The target was an anti-sigma factor antagonist from Chlorobiaceae, and the binder was a 124-residue nanobody. The site lay where two helical stretches of the target met neighbouring strands and loops.

Target sequence: MIFHLDTSTGQSVGIVTLKNRIDASNSSELQKVFTQWLQQASVFIFDCKELDFIDSSGLGAIVSCLRKALEQHGDLKLAALGPKVSMIFELTKAKQLFSIFSDATEALQSFSTVGTK

Starting nanobody: QVQLQESGGGLVQAGGSLRLSCTTSGFIFGVRVSSWFRQAPGEEREFVGAIDIFGTTADYADSVKGRFTISRDNAKNTFYLQMNSLKTEDTAVYYCAKTREGYGYSRASGYDYWGQGTQVTVSS

Here is the predicted structure of the unmutated complex.
């Protein structure tokens, strides 16, 4: 997984690229590094373009990251869910918890219109 | 179509208590925050408090801290405003609202879904 900050919208957005799989073998690592990334941004995009597989542990880790972002008055949005991963989110009803975008560019632009008055 | 409906408003004496309910018909994907606002005659709509999708209270207006509590019942698709130690200054129309954004939630302009309002009148 790869992390970088994007400041093009006028606020710092943490962009996380998830690759290959998120499962019981690495879900704890995702949660640990996310608490470190929360020191740099409060709003995040998980770019799932290269994410091929997720299980219940991986899904729980992503939901935990959303909870931590919301506790800091931020947010976490998803982008580019592949068909298999999208089906897992739907079957578990986790899709209801997220704003999901077709790609990271659309998700990024969604943060440039928030915080009015 | 999604609709929010407030209930539980009415007349109450100062020092009394009242519980408002907001029931959502339908479903809103990606809801982040559920909030209460209020509006007295001739005034702008004022933020009262908010709760996130996990039930963690995000914030309350200073004027209501310690007296008002927001809670939710997901099984009933309902969230509540418990108002204790009511004052005549709490007299207003109370609105529930929901937003899909996790921040900026203290501003009414950030909300796309609103109830029709319920009147709360606090008599001395």
């Amino acid at each position: 997984m790869i992390f970088h900050l994007d400041t093009s919208t006028g606020q710092s957005v943490g962009i996380v690229t998830l690759k290959n799989r998120i499962d019981a073998s690495n879900s704890s690592e995702l949660q640990k590094v996310f608490t470190q990334w929360l020191q740099q941004a409060s709003v995040f995009i998980f770019d799932c373009k290269e994410l091929d597989f997720i299980d219940s542990s991986g899904l729980g880790a992503i939901v935990s990251c959303l909870r931590k972002a919301l506790e800091q008055h931020g947010d976490l949005k998803l982008a580019a869910l592949g068909p298999k991963v999208s089906m897992i989110f739907e079957l578990t009803k986790a899709k209801q918890l997220f704003s999901i975008f077709s790609d990271a560019t659309e998700a990024l632009q969604s943060f440039s219109t928030v915080g009015t008055k | 179509q999604v609709q929010l409906q407030e209930s539980g408003g009415g007349l109450v004496q100062a020092g009394g208590s009242l519980r408002l309910s907001c029931t959502t018909s339908g479903f809103i994907f990606g809801v982040r925050v559920s909030s209460w606002f209020r509006q007295a005659p001739g005034e702008e709509r004022e933020f009262v408090g908010a709760i996130d999708i996990f039930g963690t209270t995000a914030d309350y207006a200073d004027s209501v801290k310690g007296r008002f509590t927001i809670s939710r019942d997901n099984a009933k698709n309902t969230f509540y405003l418990q108002m204790n130690s009511l004052k005549t200054e709490d007299t207003a129309v109370y609105y529930c609202a929901k937003t899909r954004e996790g921040y900026g939630y203290s501003r009414a302009s950030g909300y796309d879904y609103w109830g029709q309002g319920t009147q709360v009148t606090v008599s001395s």

On the target, V63, L66, L70 and L97 formed a hydrophobic patch. Around it lay polar and charged residues, among them R67, H73, D75, K77 and Q96, while V43 and the C-terminal tail offered further surface. Numbering ran sequentially along each chain, without an antibody numbering scheme.

All structures and changes in binding came from computation, and none was measured. Each mutant was built from and compared with the reference, the best design up to that point, which at first was the starting nanobody.

The first mutant was T99I+Y103P, in CDR3. Binder T99 had no steady target contact, while Y103 rested against target V43, F111 and V114 and hydrogen-bonded to target Q11 and the F111 backbone. The pair rendered the binder less potent in the prediction. No reliable pose emerged. Proline could not have made tyrosine's hydrogen bonds, but either substitution might have caused the decline.

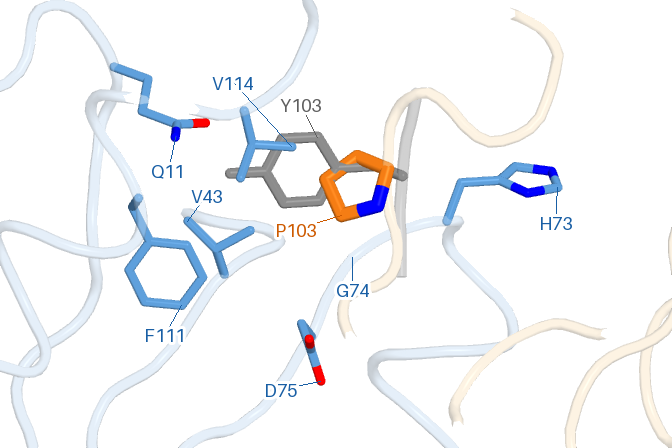
Y103P overlaid on the reference pose near target Q11, V43, F111 and V114, with the old side chain gray, the new one orange and target residues blue. In every panel, a dashed line is a polar contact in that particular model; the text counts only contacts that most of the models share.

F54K+R107W changed two loops. Binder F54, in CDR2, lay against target V63, L66, R67 and L70, and binder R107, in CDR3, against target K117. Edited this way, the binder was expected to bind less strongly. The new side chains could not be placed with confidence. A lysine would plausibly suit a hydrophobic patch beside an arginine poorly, though its effect was not separated from the tryptophan's.

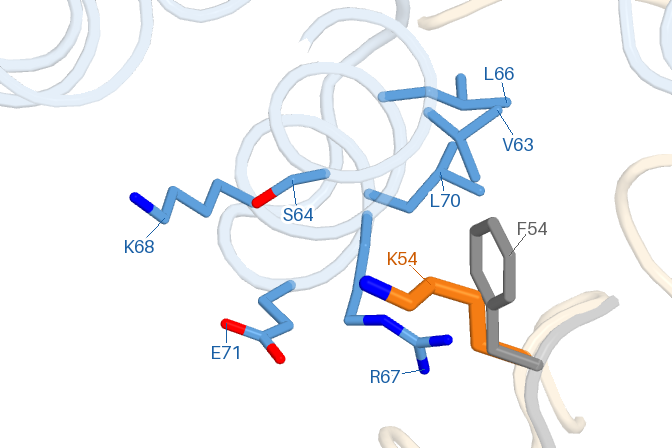
F54K overlaid on the reference pose, near target V63, L66, R67 and L70.

F54L replaced the same ring, on the same target helix, as a single substitution. With F54L, the binder likely ranked below the reference. Its pose was uncertain. Because leucine is also nonpolar, the result suggested that the size or flat shape of phenylalanine mattered as well as its hydrophobicity.

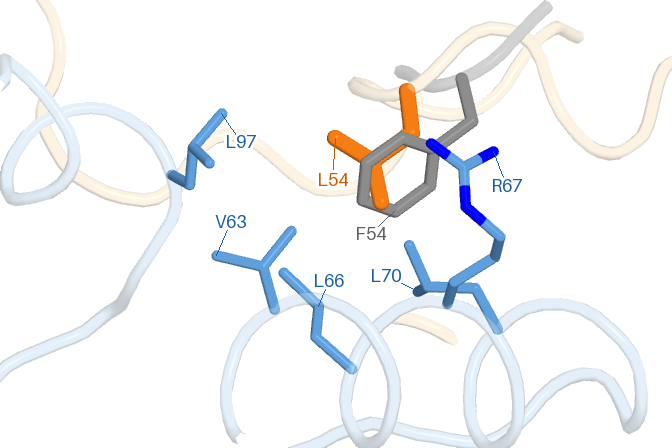
F54L among target V63, L66, R67, L70 and L97.

G30L+G102D replaced two binder glycines. G30, in CDR1, made a backbone-to-backbone hydrogen bond with target Q96, and the backbone of G102, in CDR3, bonded to target D75. When both were introduced, the prediction was looser binding. There was no dependable pose to inspect. The aspartate may have been repelled by target D75, or either loop may have needed glycine's conformational freedom.

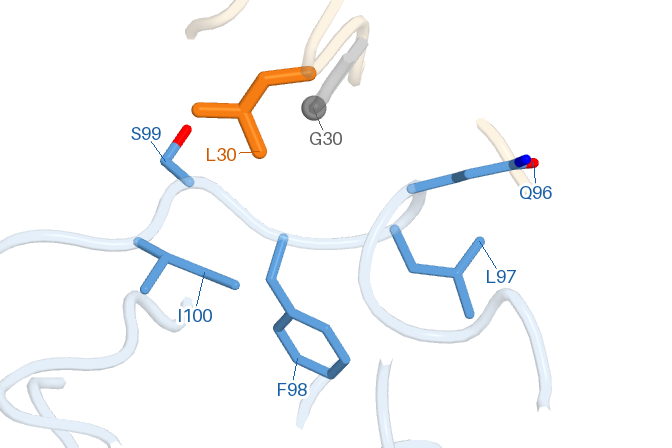
G30L overlaid on the reference pose, beside target Q96, L97, F98 and S99.

V33W+T56S altered positions in CDR1 and CDR2, neither of which touched the target steadily. Adding the pair made predicted binding tighter, and this mutant became the reference. Binder W33 grazed target L70 and H73, and binder S56 grazed target R67 and E71. Binder Y105, already hydrogen-bonded to target H73, now also packed against it. The large indole may have filled space at the interface edge and steadied CDR3, but neither substitution was tested alone.

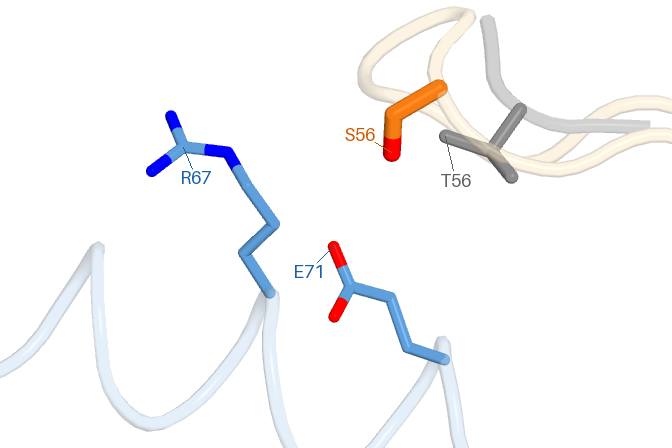
T56S beside target R67 and E71.

F29E+G30L came next, in CDR1. Binder F29 leaned on target K95 and Q96, and G30 held its backbone bond to target Q96. These substitutions rendered the modelled binder less potent. Binder E29 only brushed target Q96, whereas L30 kept the backbone bond and packed against target Q96, L97 and F98. Binder R107 gained contact with target K117, but binder R32 lost its packing against target D75 and its bond to the target L76 backbone. The new contacts apparently did not repay the loss of the ring and the disturbance to R32.

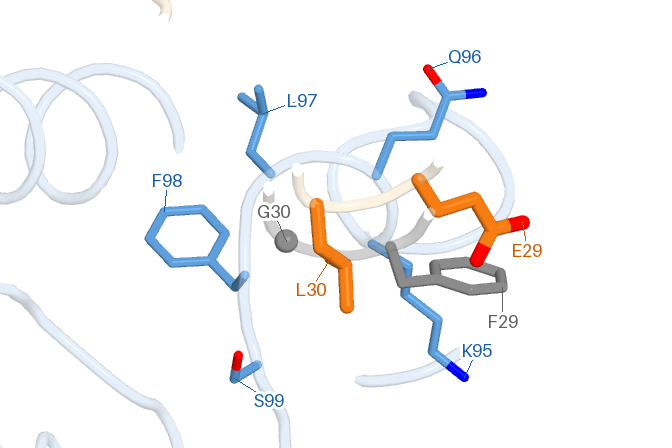
F29E+G30L along target K95, Q96, L97, F98 and S99.

F54L+Y103F again removed the ring on the target helix, and also took the hydroxyl from binder Y103, which in this reference only skimmed target H73 and G74. So edited, the binder was predicted to bind far less strongly. No trustworthy pose was found. F54L had already been unfavourable alone and was a likely contributor, although Y103F could not be cleared.

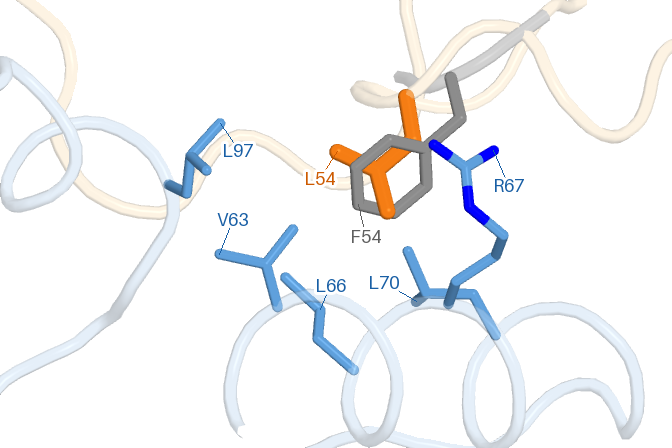
F54L with target V63, L66, R67, L70 and L97.

F54E put an acid in place of the ring that covered target V63, L66, R67 and L70. With F54E, the binder likely ranked far below the reference. Its contacts could not be established. Glutamate could in principle pair with target R67, but burying a charge against valine and leucines, while giving up aromatic packing, probably cost more.

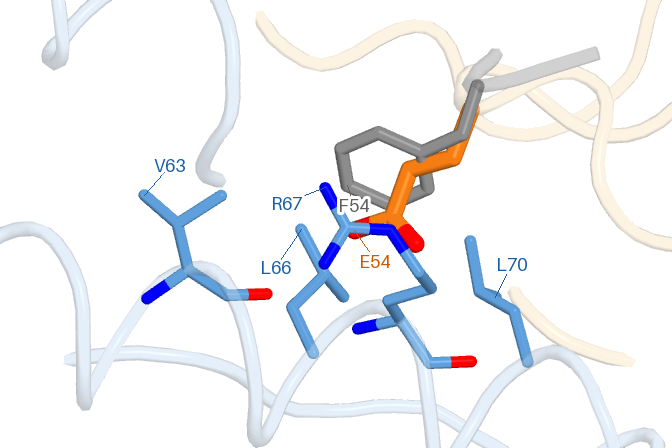
F54E overlaid on the reference pose, facing target V63, L66, R67 and L70.

F54Y kept the ring that met those same target residues and added a hydroxyl. On introducing it, what the computation showed was much looser binding. The mutant had no well-defined pose. One inference was that the ring tip sat in a snug nonpolar space, where a hydroxyl found neither room nor a partner. That would fit the picture from leucine and glutamate, in which both shape and hydrophobicity counted.

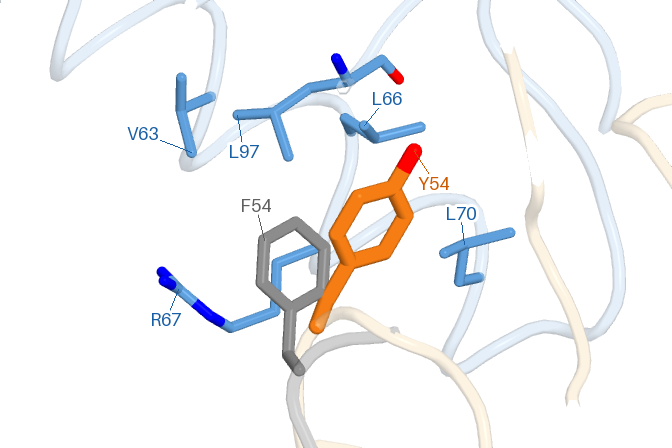
F54Y overlaid on the reference pose, among target V63, L66, R67, L70 and L97.

R32I+Y105F changed CDR1 and CDR3. Binder R32 lay along target L66, L70 and D75, formed a salt bridge with that aspartate, and hydrogen-bonded to the target backbone at L76 and L97. Binder Y105 both packed against and hydrogen-bonded to target H73. Adding these substitutions was expected to make binding far weaker. No reliable pose remained. Neither new side chain could form the old polar bonds, a likely explanation, though each one's share was unknown.

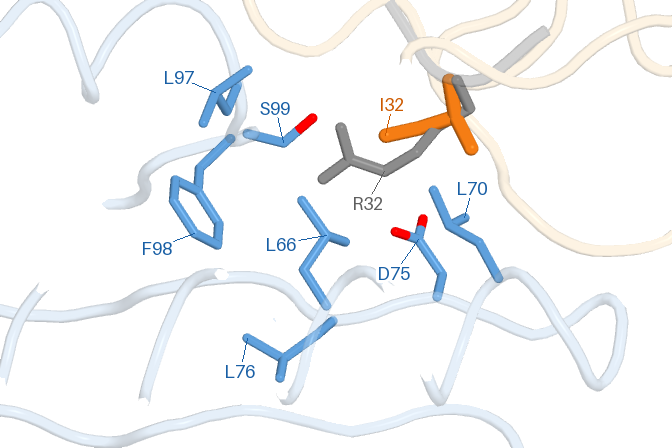
R32I near target L66, L70, D75, L76 and L97.

V31T+R100E involved lighter contacts: binder V31, in CDR1, grazed target Q96, and binder R100, in CDR3, grazed target D75 and S99. The pair rendered the binder less potent, as computed. Binder T31 had no steady contact, and E100 kept the arginine's faint ones. Binder R32 gained a hydrogen bond to target S99 but stopped packing against target D75. With binder E101 already close to that aspartate, another negative charge may have been unwelcome, although V31T could also have contributed.

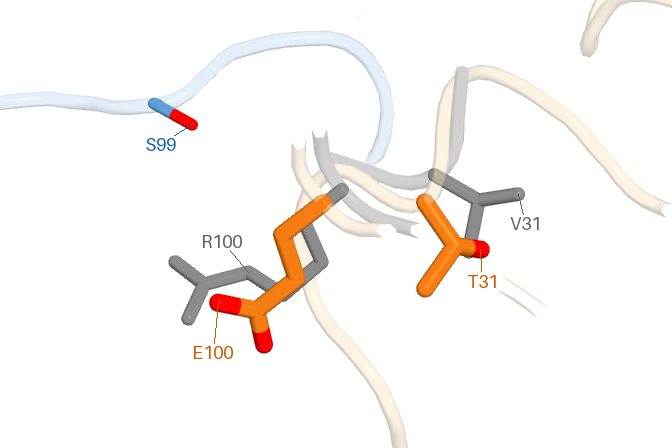
V31T+R100E with target S99.

W33V+I53L restored the original valine and altered the branching of a CDR2 side chain. Binder W33 had lightly touched target L70 and H73, and binder I53 had lightly touched target L66, L70 and L97. With these edits, the binder was predicted to bind far less strongly. It could not be placed confidently, and such faint contacts did not explain so large a drop. One or both positions may have helped to shape the loops.

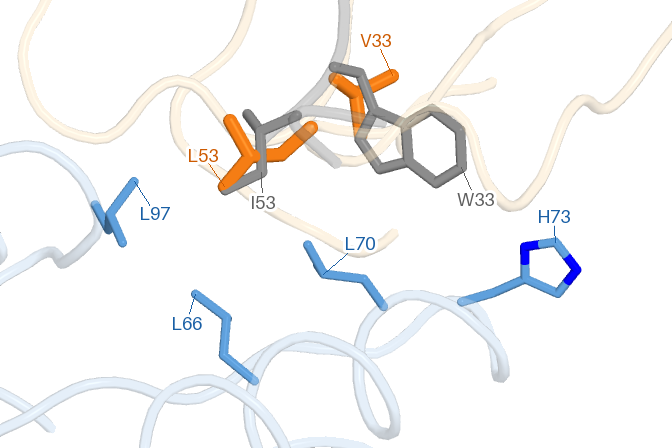
W33V+I53L near target L66, L70, H73 and L97.

D52M+F54Q lay wholly in CDR2. Binder D52 just reached target L70, while F54 occupied its usual place on the target helix. With this pair, the binder likely ranked far below the reference. The pose was again uncertain. A polar glutamine on the hydrophobic patch fitted the earlier losses at position 54, but the methionine's role was unresolved.

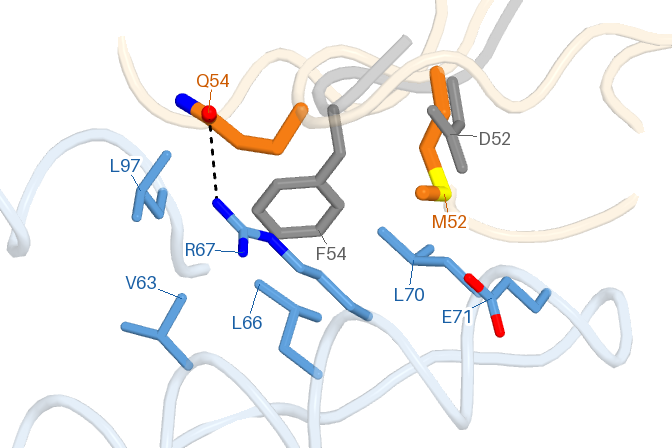
D52M+F54Q beside target V63, L66, R67, L70, E71 and L97.

I53V trimmed one carbon from the binder side chain that skimmed target L66, L70 and L97. Introducing it gave tighter predicted binding, and it joined V33W+T56S in the reference. Binder V53 still brushed target L70 and L97, so no new contact explained the gain. A smaller residue that kept its beta branch may have let neighbouring F54 settle better.

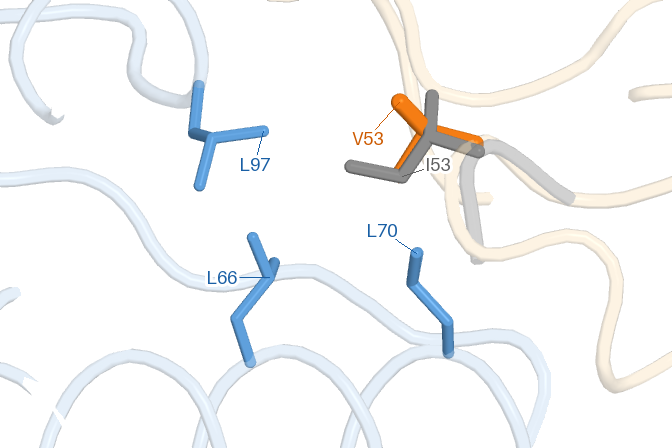
I53V beside target L66, L70 and L97.

Y103P+G110L changed CDR3. In this reference, binder Y103 rested against target V43, F111, V114 and G115 and bonded to the F111 backbone, while binder G110 grazed target K117. Adding the pair was predicted to make binding tighter, and both substitutions were kept. Binder P103 packed against target V43 and G74, and binder L110 lightly touched target V114 and K117. Proline may have stiffened the loop while leucine offered nonpolar surface to the target's tail. Y103P had earlier ranked lower alongside T99I, so the partner substitution or the background evidently mattered, and proline alone could not be credited.

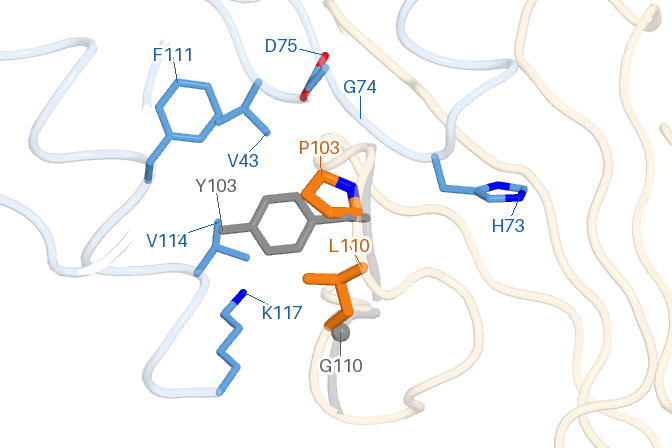
Y103P+G110L near target V43, G74, F111, V114 and K117.

The best design overall carried V33W+I53V+T56S+Y103P+G110L. It ranked far above the starting nanobody in predicted binding, and its interface was modelled with confidence.

Final sequence: QVQLQESGGGLVQAGGSLRLSCTTSGFIFGVRWSSWFRQAPGEEREFVGAIDVFGSTADYADSVKGRFTISRDNAKNTFYLQMNSLKTEDTAVYYCAKTREGPGYSRASLYDYWGQGTQVTVSS

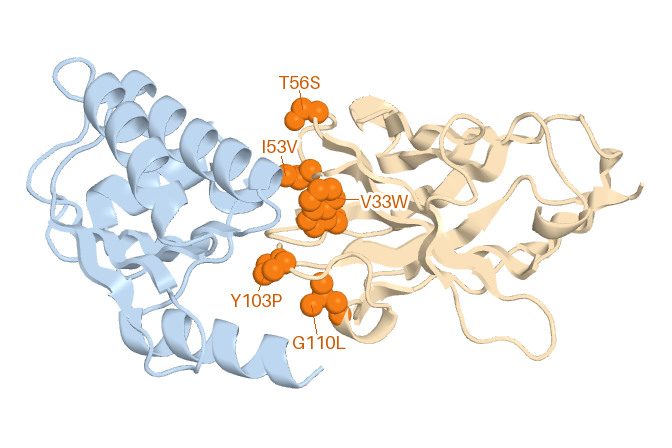
The whole final complex, with the target pale blue, the binder pale orange and side chains that differ from the start shown as orange spheres.

Taken together, the predictions favoured a binder with phenylalanine at position 54, covering target V63, L66, R67, L70 and L97. They also pointed to arginine at 32, whose long stem lay against target leucines while its charged head engaged target D75 and nearby backbone, although it was never replaced alone. Around these, the best design kept binder F29 and G30 against target Q96, binder G102 bonded to target D75, binder E101 paired with target K77, and binder Y105 on target H73. Binder R107 and S109 bonded to the backbone of target K117.

The predicted gains came from positions flanking that core: the small, branched valine at 53, a bulky tryptophan at 33 together with serine at 56, and proline at 103 together with leucine at 110. The predictions argued against every replacement tried for F54, even leucine or tyrosine. Less directly, since the evidence came from paired substitutions, they also argued against adding acids near target D75, disturbing binder F29 and G30, or stripping the polar groups from binder R32 and Y105.